Minibinder mutants against a carrier domain-containing protein

The starting design is a 94-residue helical minibinder that sits with helices 3 and 4 against a carrier domain-containing protein from Pseudomonadota.

Target, possibly one domain of that protein: MEIHEEVLSLLDEVLCLDGRALSFDADTPLLGSLTELDSMAVIAVIQEIETRFGIEVPDDEVDGSSFATVGTVVDFVRRLSHA

Starting design: SVKERFEIELAKFKPVVEAVAAKLKPDVAKELLSIFKQAEDGVENGDDNGIFAGYIRQLRLLQREGDPKGLQEIHNGAAPLWDIARLEIHKQNQ

Structure prediction before any mutation:
């Protein structure tokens, strides 16, 4: 499964969106727009990213701009996967 | 101004952070307070991402420490800061 598709699945499951996330695209806004993405949800998303992609997310890589849109989350995952 | 709003809400949040820190092991308490200080410095320097990053680091720290009560207190006390920070990040990415 491609990173983009896996990120959509991850968001759908963690945020309990019942399939809604599967229709998101790279420009879909998240932080500040999607009410389900509160602070506890961000922590859960980060933990799930670590689990699903087999990566470690250091505290100093956590940046609000990484969660601004679906595309920025995908870029974040891609960047950390190549580190 | 956004900076002034952050400063007002940080002043209200500070005693909450201090109360949570007072119940932690010395090294963890020092780290929690250091994260808060870094967020304060970020606001002073105009770095809006410092609030978001600092808040998430505090929650992750308390989760790792296994302090669910402290985690809930930080989450509840930071709600106004979180509201400001997430809207500013949204604006910056439009």
């Amino acid at each position: 499964m491609e990173i983009h598709e896996e990120v959509l699945s991850l968001l759908d499951e963690v945020l309990c969106l019942d399939g809604r996330a599967l229709s998101f695209d790279a420009d879909t806004p998240l932080l500040g727009s999607l009410t389900e993405l509160d602070s506890m949800a961000v922590i859960a998303v980060i933990q799930e990213i670590e689990t699903r992609f087999g990566i470690e997310v250091p505290d100093d890589e956590v940046d609000g701009s990484s969660f601004a849109t679906v595309g920025t989350v995908v870029d974040f995952v891609r960047r950390l996967s190549h580190a | 101004s956004v900076k002034e709003r952050f400063e007002i809400e940080l002043a209200k949040f500070k005693p909450v952070v201090e109360a949570v820190a007072a119940k932690l092991k010395p090294d963890v308490a020092k780290e929690l307070l250091s994260i808060f200080k870094q967020a304060e410095d970020g606001v002073e320097n105009g770095d809006d991402n410092g609030i978001f990053a600092g808040y998430i680091r505090q929650l992750r720290l308390l989760q790792r420490e296994g302090d669910p009560k402290g985690l809930q207190e930080i989450h509840n006390g930071a709600a106004p800061l979180w509201d400001i920070a997430r809207l500013e990040i949204h604006k910056q990415n439009q």

The binder's F52, W82, R86 and I89 gather around target loop residue L31. Its Y55 and H75 hydrogen-bond to target S39, while R60 and R64 form salt bridges with target D59. Residues belong to the binder unless marked as the target's.

All structures and effects on binding described here come from computational prediction, not laboratory measurement. Each mutant is made from, and compared with, the parent sequence, meaning the best design so far.

1. Problem: Indicate whether W82->K with I89->Q raises, lowers or preserves binding. Solution: The pair lowers predicted binding. In the parent, both helix 4 residues touch target L31, and W82 also meets target D38, S39 and V42. The mutant cannot be placed reliably. Polar side chains probably suit this largely nonpolar patch poorly, though neither mutation is tested alone.

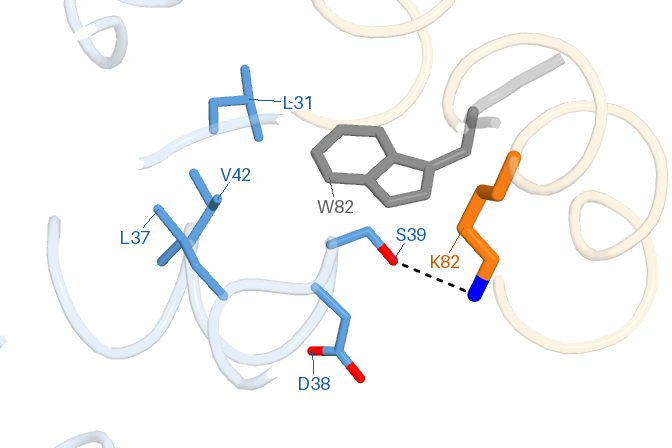
W82->K near target L31, D38 and V42, with the old side chain gray, the new one orange and target residues blue. These views use one predicted model apiece and draw its polar contacts as dashes; only those that persist from model to model count as bonds in the text.

2. Problem: Should I expect N49->I with Q63->T to boost binding? Solution: No, expect a decline. On helix 3, N49 grazes target D63, G64 and S65, whereas I49 finds no lasting partner. T63, like the glutamine, only brushes target I43 and Q47. These faint contacts do not explain the decline.

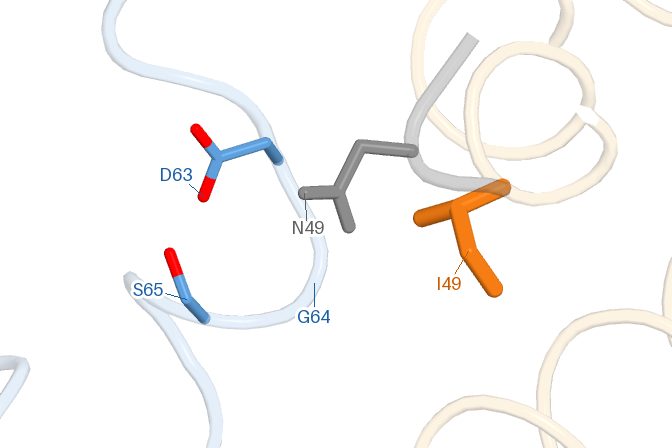
N49->I beside target D63, G64 and S65.

3. Problem: Which binds more tightly, the F52->L mutant or the parent sequence? Solution: Neither; their predictions look equivalent, so the parent stays. F52 on helix 3 spans target L31, D63, G64 and F67, while the smaller leucine keeps only the first. New contacts nearby, including A53 against target D63, may compensate.

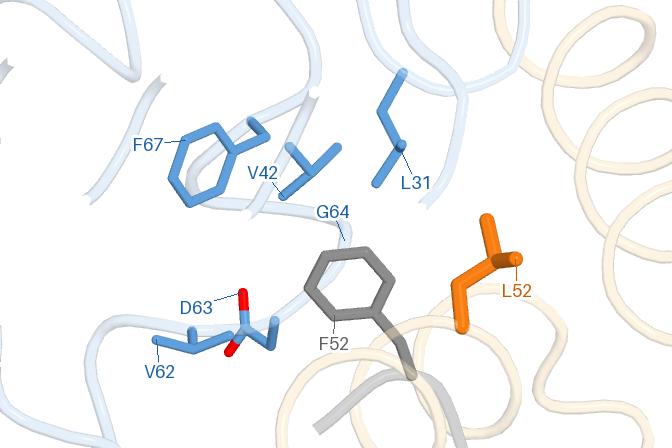
F52->L among target L31, D63, G64 and F67.

4. Problem: Does Y55->A with R64->Y weaken or strengthen binding? Solution: It greatly weakens predicted binding, leaving no trustworthy arrangement of the complex. Alanine lacks the hydroxyl that Y55 offers target S39, and tyrosine lacks the charge that R64 offers target D59. Either loss from helix 3 could be responsible.

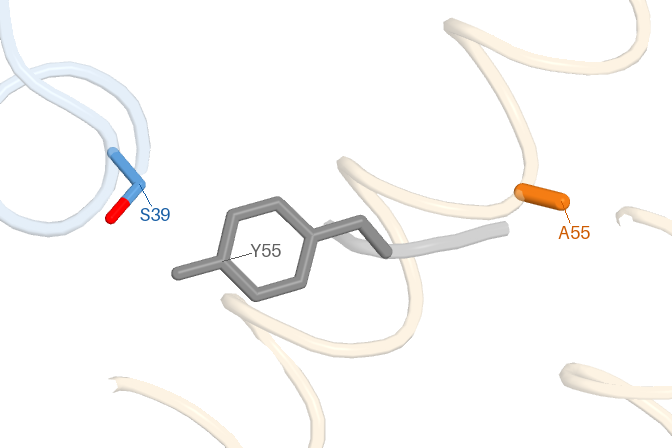
Y55->A beside target S39, with the mutant laid onto the parent's pose.

5. Problem: Is binding preserved, improved or reduced following R86->S? Solution: Predicted binding is improved, and this mutant becomes the parent sequence. The helix 4 arginine lies against target L31 and G32, and serine retains only the leucine contact. No added contact explains the gain, but a small, neutral residue may fit this uncharged stretch of loop more easily.

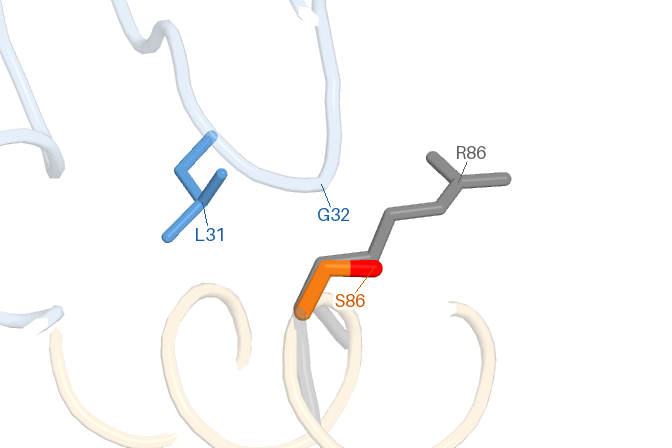
R86->S beside target L31 and G32.

6. Problem: Briefly, what does Q63->I with W82->Y do to binding? Solution: It severely impairs modelled binding, and the binder's placement becomes uncertain. Q63 now hydrogen-bonds to target Q47 in the parent, which an isoleucine side chain cannot do. Tyrosine may also bring a poorly satisfied hydroxyl toward target L31 and V42. The two effects cannot be separated.

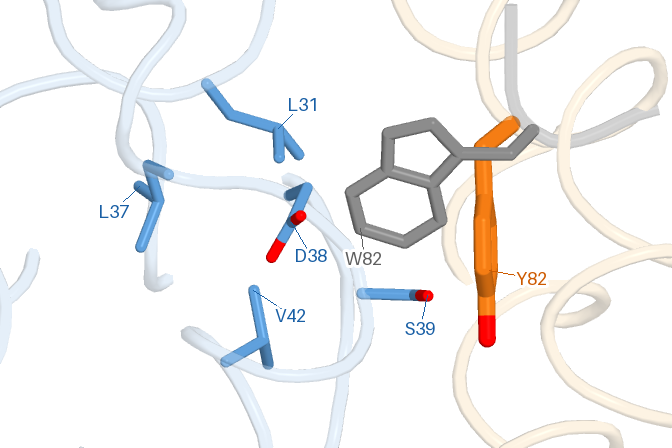
W82->Y near target L31, D38, S39 and V42, overlaid on the parent's pose.

7. Problem: Indicate whether W82->F raises, lowers or preserves binding. Solution: It raises predicted binding and is carried forward. Phenylalanine keeps the tryptophan's contacts with target L31, D38, S39 and V42. Meanwhile N49 gains a contact with target D63 and a hydrogen bond to the backbone of target S65. The smaller, wholly nonpolar ring may let the binder settle more snugly.

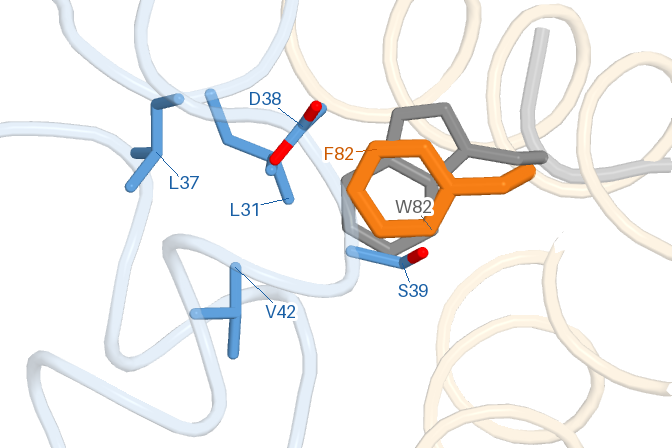
W82->F among target L31, D38, S39 and V42.

8. Problem: Should I expect F52->I to boost binding? Solution: No, expect little change, so F52 stays. Isoleucine holds target L31 and G64 but gives up target V42, D63 and F67. N49 engages target G64 and S65 more closely, which may offset the missing ring.

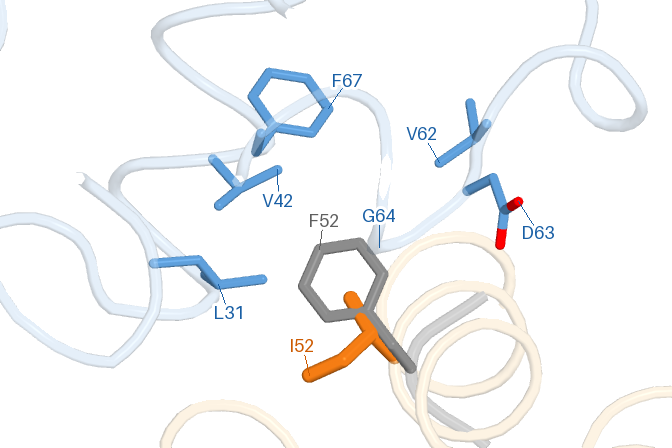
F52->I among target L31, V42, D63, G64 and F67.

9. Problem: Which binds more tightly, the mutant with R64->Y and H90->M or the parent sequence? Solution: The parent is predicted to. Y64 loses the salt bridge to target D59 and makes no stable replacement. On helix 4, H90 touches target P29 and G32, while methionine touches target G32 and S33. The lost charge pair is a plausible cause, but it is not isolated.

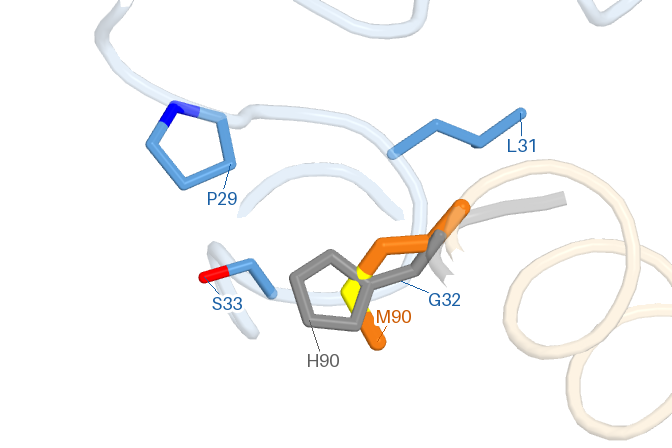
H90->M beside target P29, G32 and S33.

10. Problem: Does H90->Y weaken or strengthen binding? Solution: Neither; computed binding holds steady, and the parent is retained. Tyrosine keeps the histidine's contacts with target P29 and G32 and adds target S33. This loop appears to accept either ring.

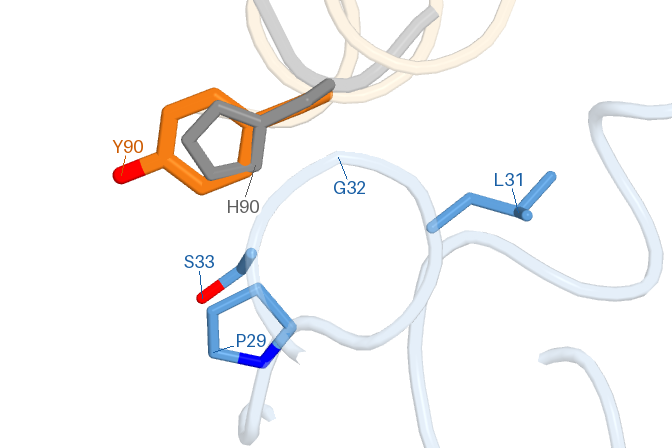
H90->Y beside target P29, G32 and S33.

11. Problem: Is binding preserved, improved or reduced following F6->Q with I35->K? Solution: It is improved in the prediction, and both mutations join the parent sequence. Position 6 on helix 1 has no persistent target contact before or after. Nor does I35 on helix 2, but lysine just reaches target D59. Charge attraction may help, although so slight a contact cannot establish which mutation matters.

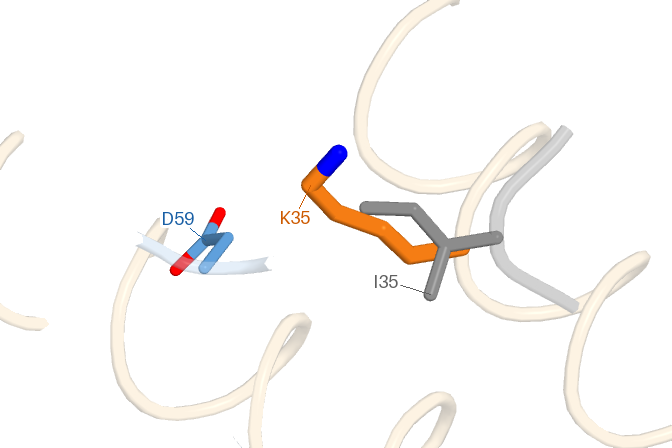
I35->K near target D59.

12. Problem: Briefly, what does Q63->Y with F82->L do to binding? Solution: It sharply impairs predicted binding. Y63 rests against target Q47 without the glutamine's hydrogen bond. L82 only skims target S39, losing the ring's contacts with target L31, D38 and V42. Leucine probably underfills this site, though the missing hydrogen bond may also contribute.

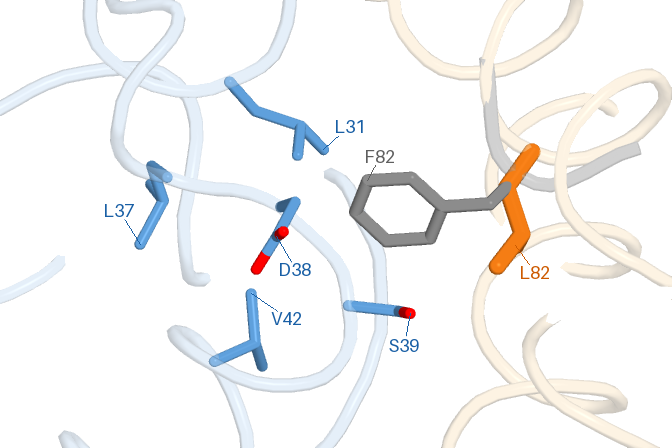
F82->L among target L31, D38, S39 and V42.

13. Problem: Indicate whether Q63->V with L87->R raises, lowers or preserves binding. Solution: The pair lowers modelled binding greatly, and no dependable pose emerges. Valine cannot reproduce the side-chain hydrogen bond to target Q47. L87 on helix 4 only grazes target G32, which makes position 63 the likelier cause without ruling out the arginine.

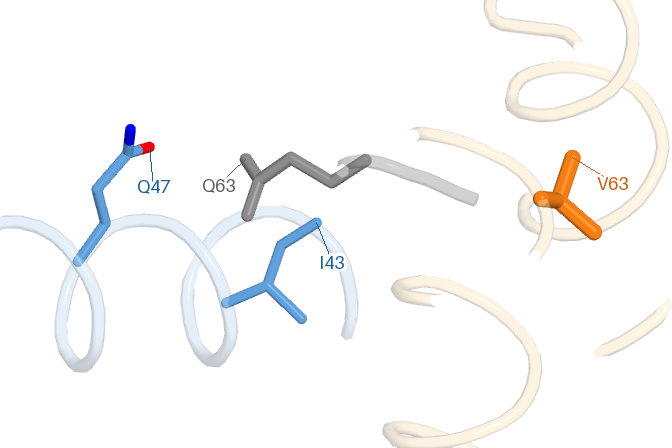
Q63->V near target I43 and Q47, overlaid on the parent's pose.

14. Problem: Should I expect R60->F to boost binding? Solution: No, expect a steep decline. R60 on helix 3 forms salt bridges with target E50 and D59 and hydrogen-bonds to the backbone of target V57. Phenylalanine lies against target I43, I46 and V62 but makes none of those polar links. Nonpolar packing apparently cannot replace them.

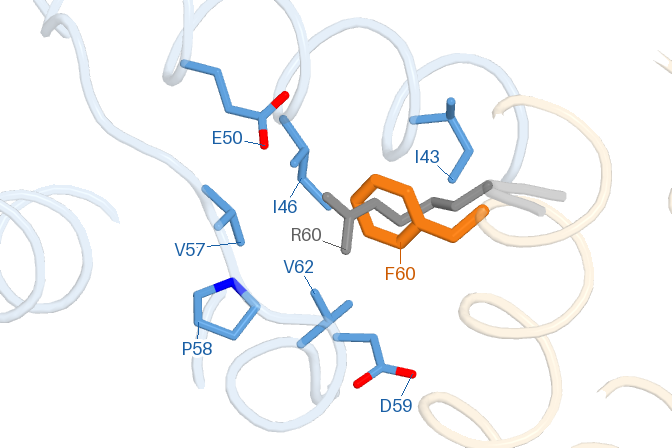
R60->F among target I46, E50, V57, D59 and V62.

15. Problem: Which binds more tightly, the mutant with R57->T and L87->K or the parent sequence? Solution: The mutant is predicted to, and both mutations are kept. On helix 3, T57 loses the arginine's hydrogen bond to the backbone of target D59, but still touches that residue and adds target V62, which F52 now also reaches. K87, like leucine, merely brushes target G32. Closer packing around target V62 may explain the gain, though neither mutation is tested alone.

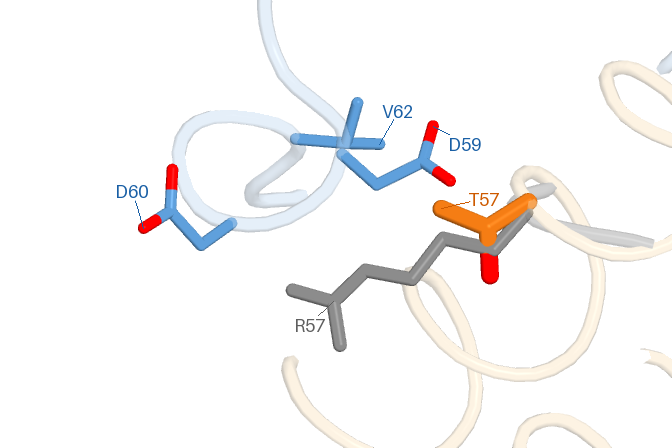
R57->T beside target D59, D60 and V62.

16. Problem: Does E31->L weaken or strengthen binding? Solution: Neither; predicted binding is steady, so E31 stays. This helix 2 glutamate lies near the like-charged target D59, while leucine makes no lasting contact. Any repulsion relieved seems minor.

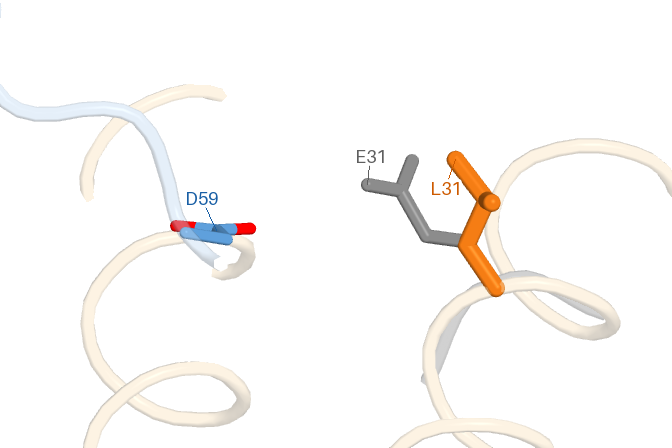
The binder's E31->L near target D59.

The best design overall carries F6->Q, I35->K, R57->T, W82->F, R86->S and L87->K. It is predicted to bind far better than the start, with a confidently modelled interface.

Final design: SVKERQEIELAKFKPVVEAVAAKLKPDVAKELLSKFKQAEDGVENGDDNGIFAGYITQLRLLQREGDPKGLQEIHNGAAPLFDIASKEIHKQNQ

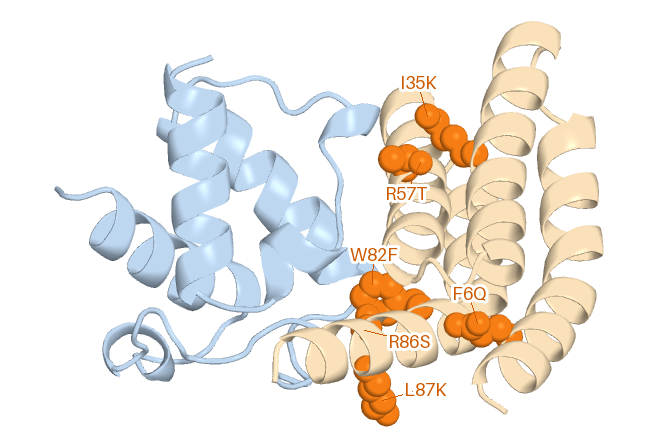
The final complex, with the target pale blue, the binder pale orange and side chains that differ from the start as orange spheres.

The predictions favor a binder that covers target L31 and V42 with nonpolar side chains. Phenylalanine is the best residue tried at position 82, and serine is preferred to arginine at 86. Position 52 accepts phenylalanine, leucine or isoleucine, and position 90 histidine or tyrosine.

Facing target E50 and D59, they favor positive charge, most clearly R60. K35 and R64 also form salt bridges to target D59 in the final design, and T57 packs alongside. Hydrogen-bonding side chains appear useful at N49, Y55 and Q63. Apart from R60, the evidence for all of these comes from paired mutations.

The predictions argue against trading R60 for a nonpolar ring. Less conclusively, they also disfavor lysine, tyrosine or leucine at 82, tyrosine at 64, and the removal of those hydrogen-bonding groups.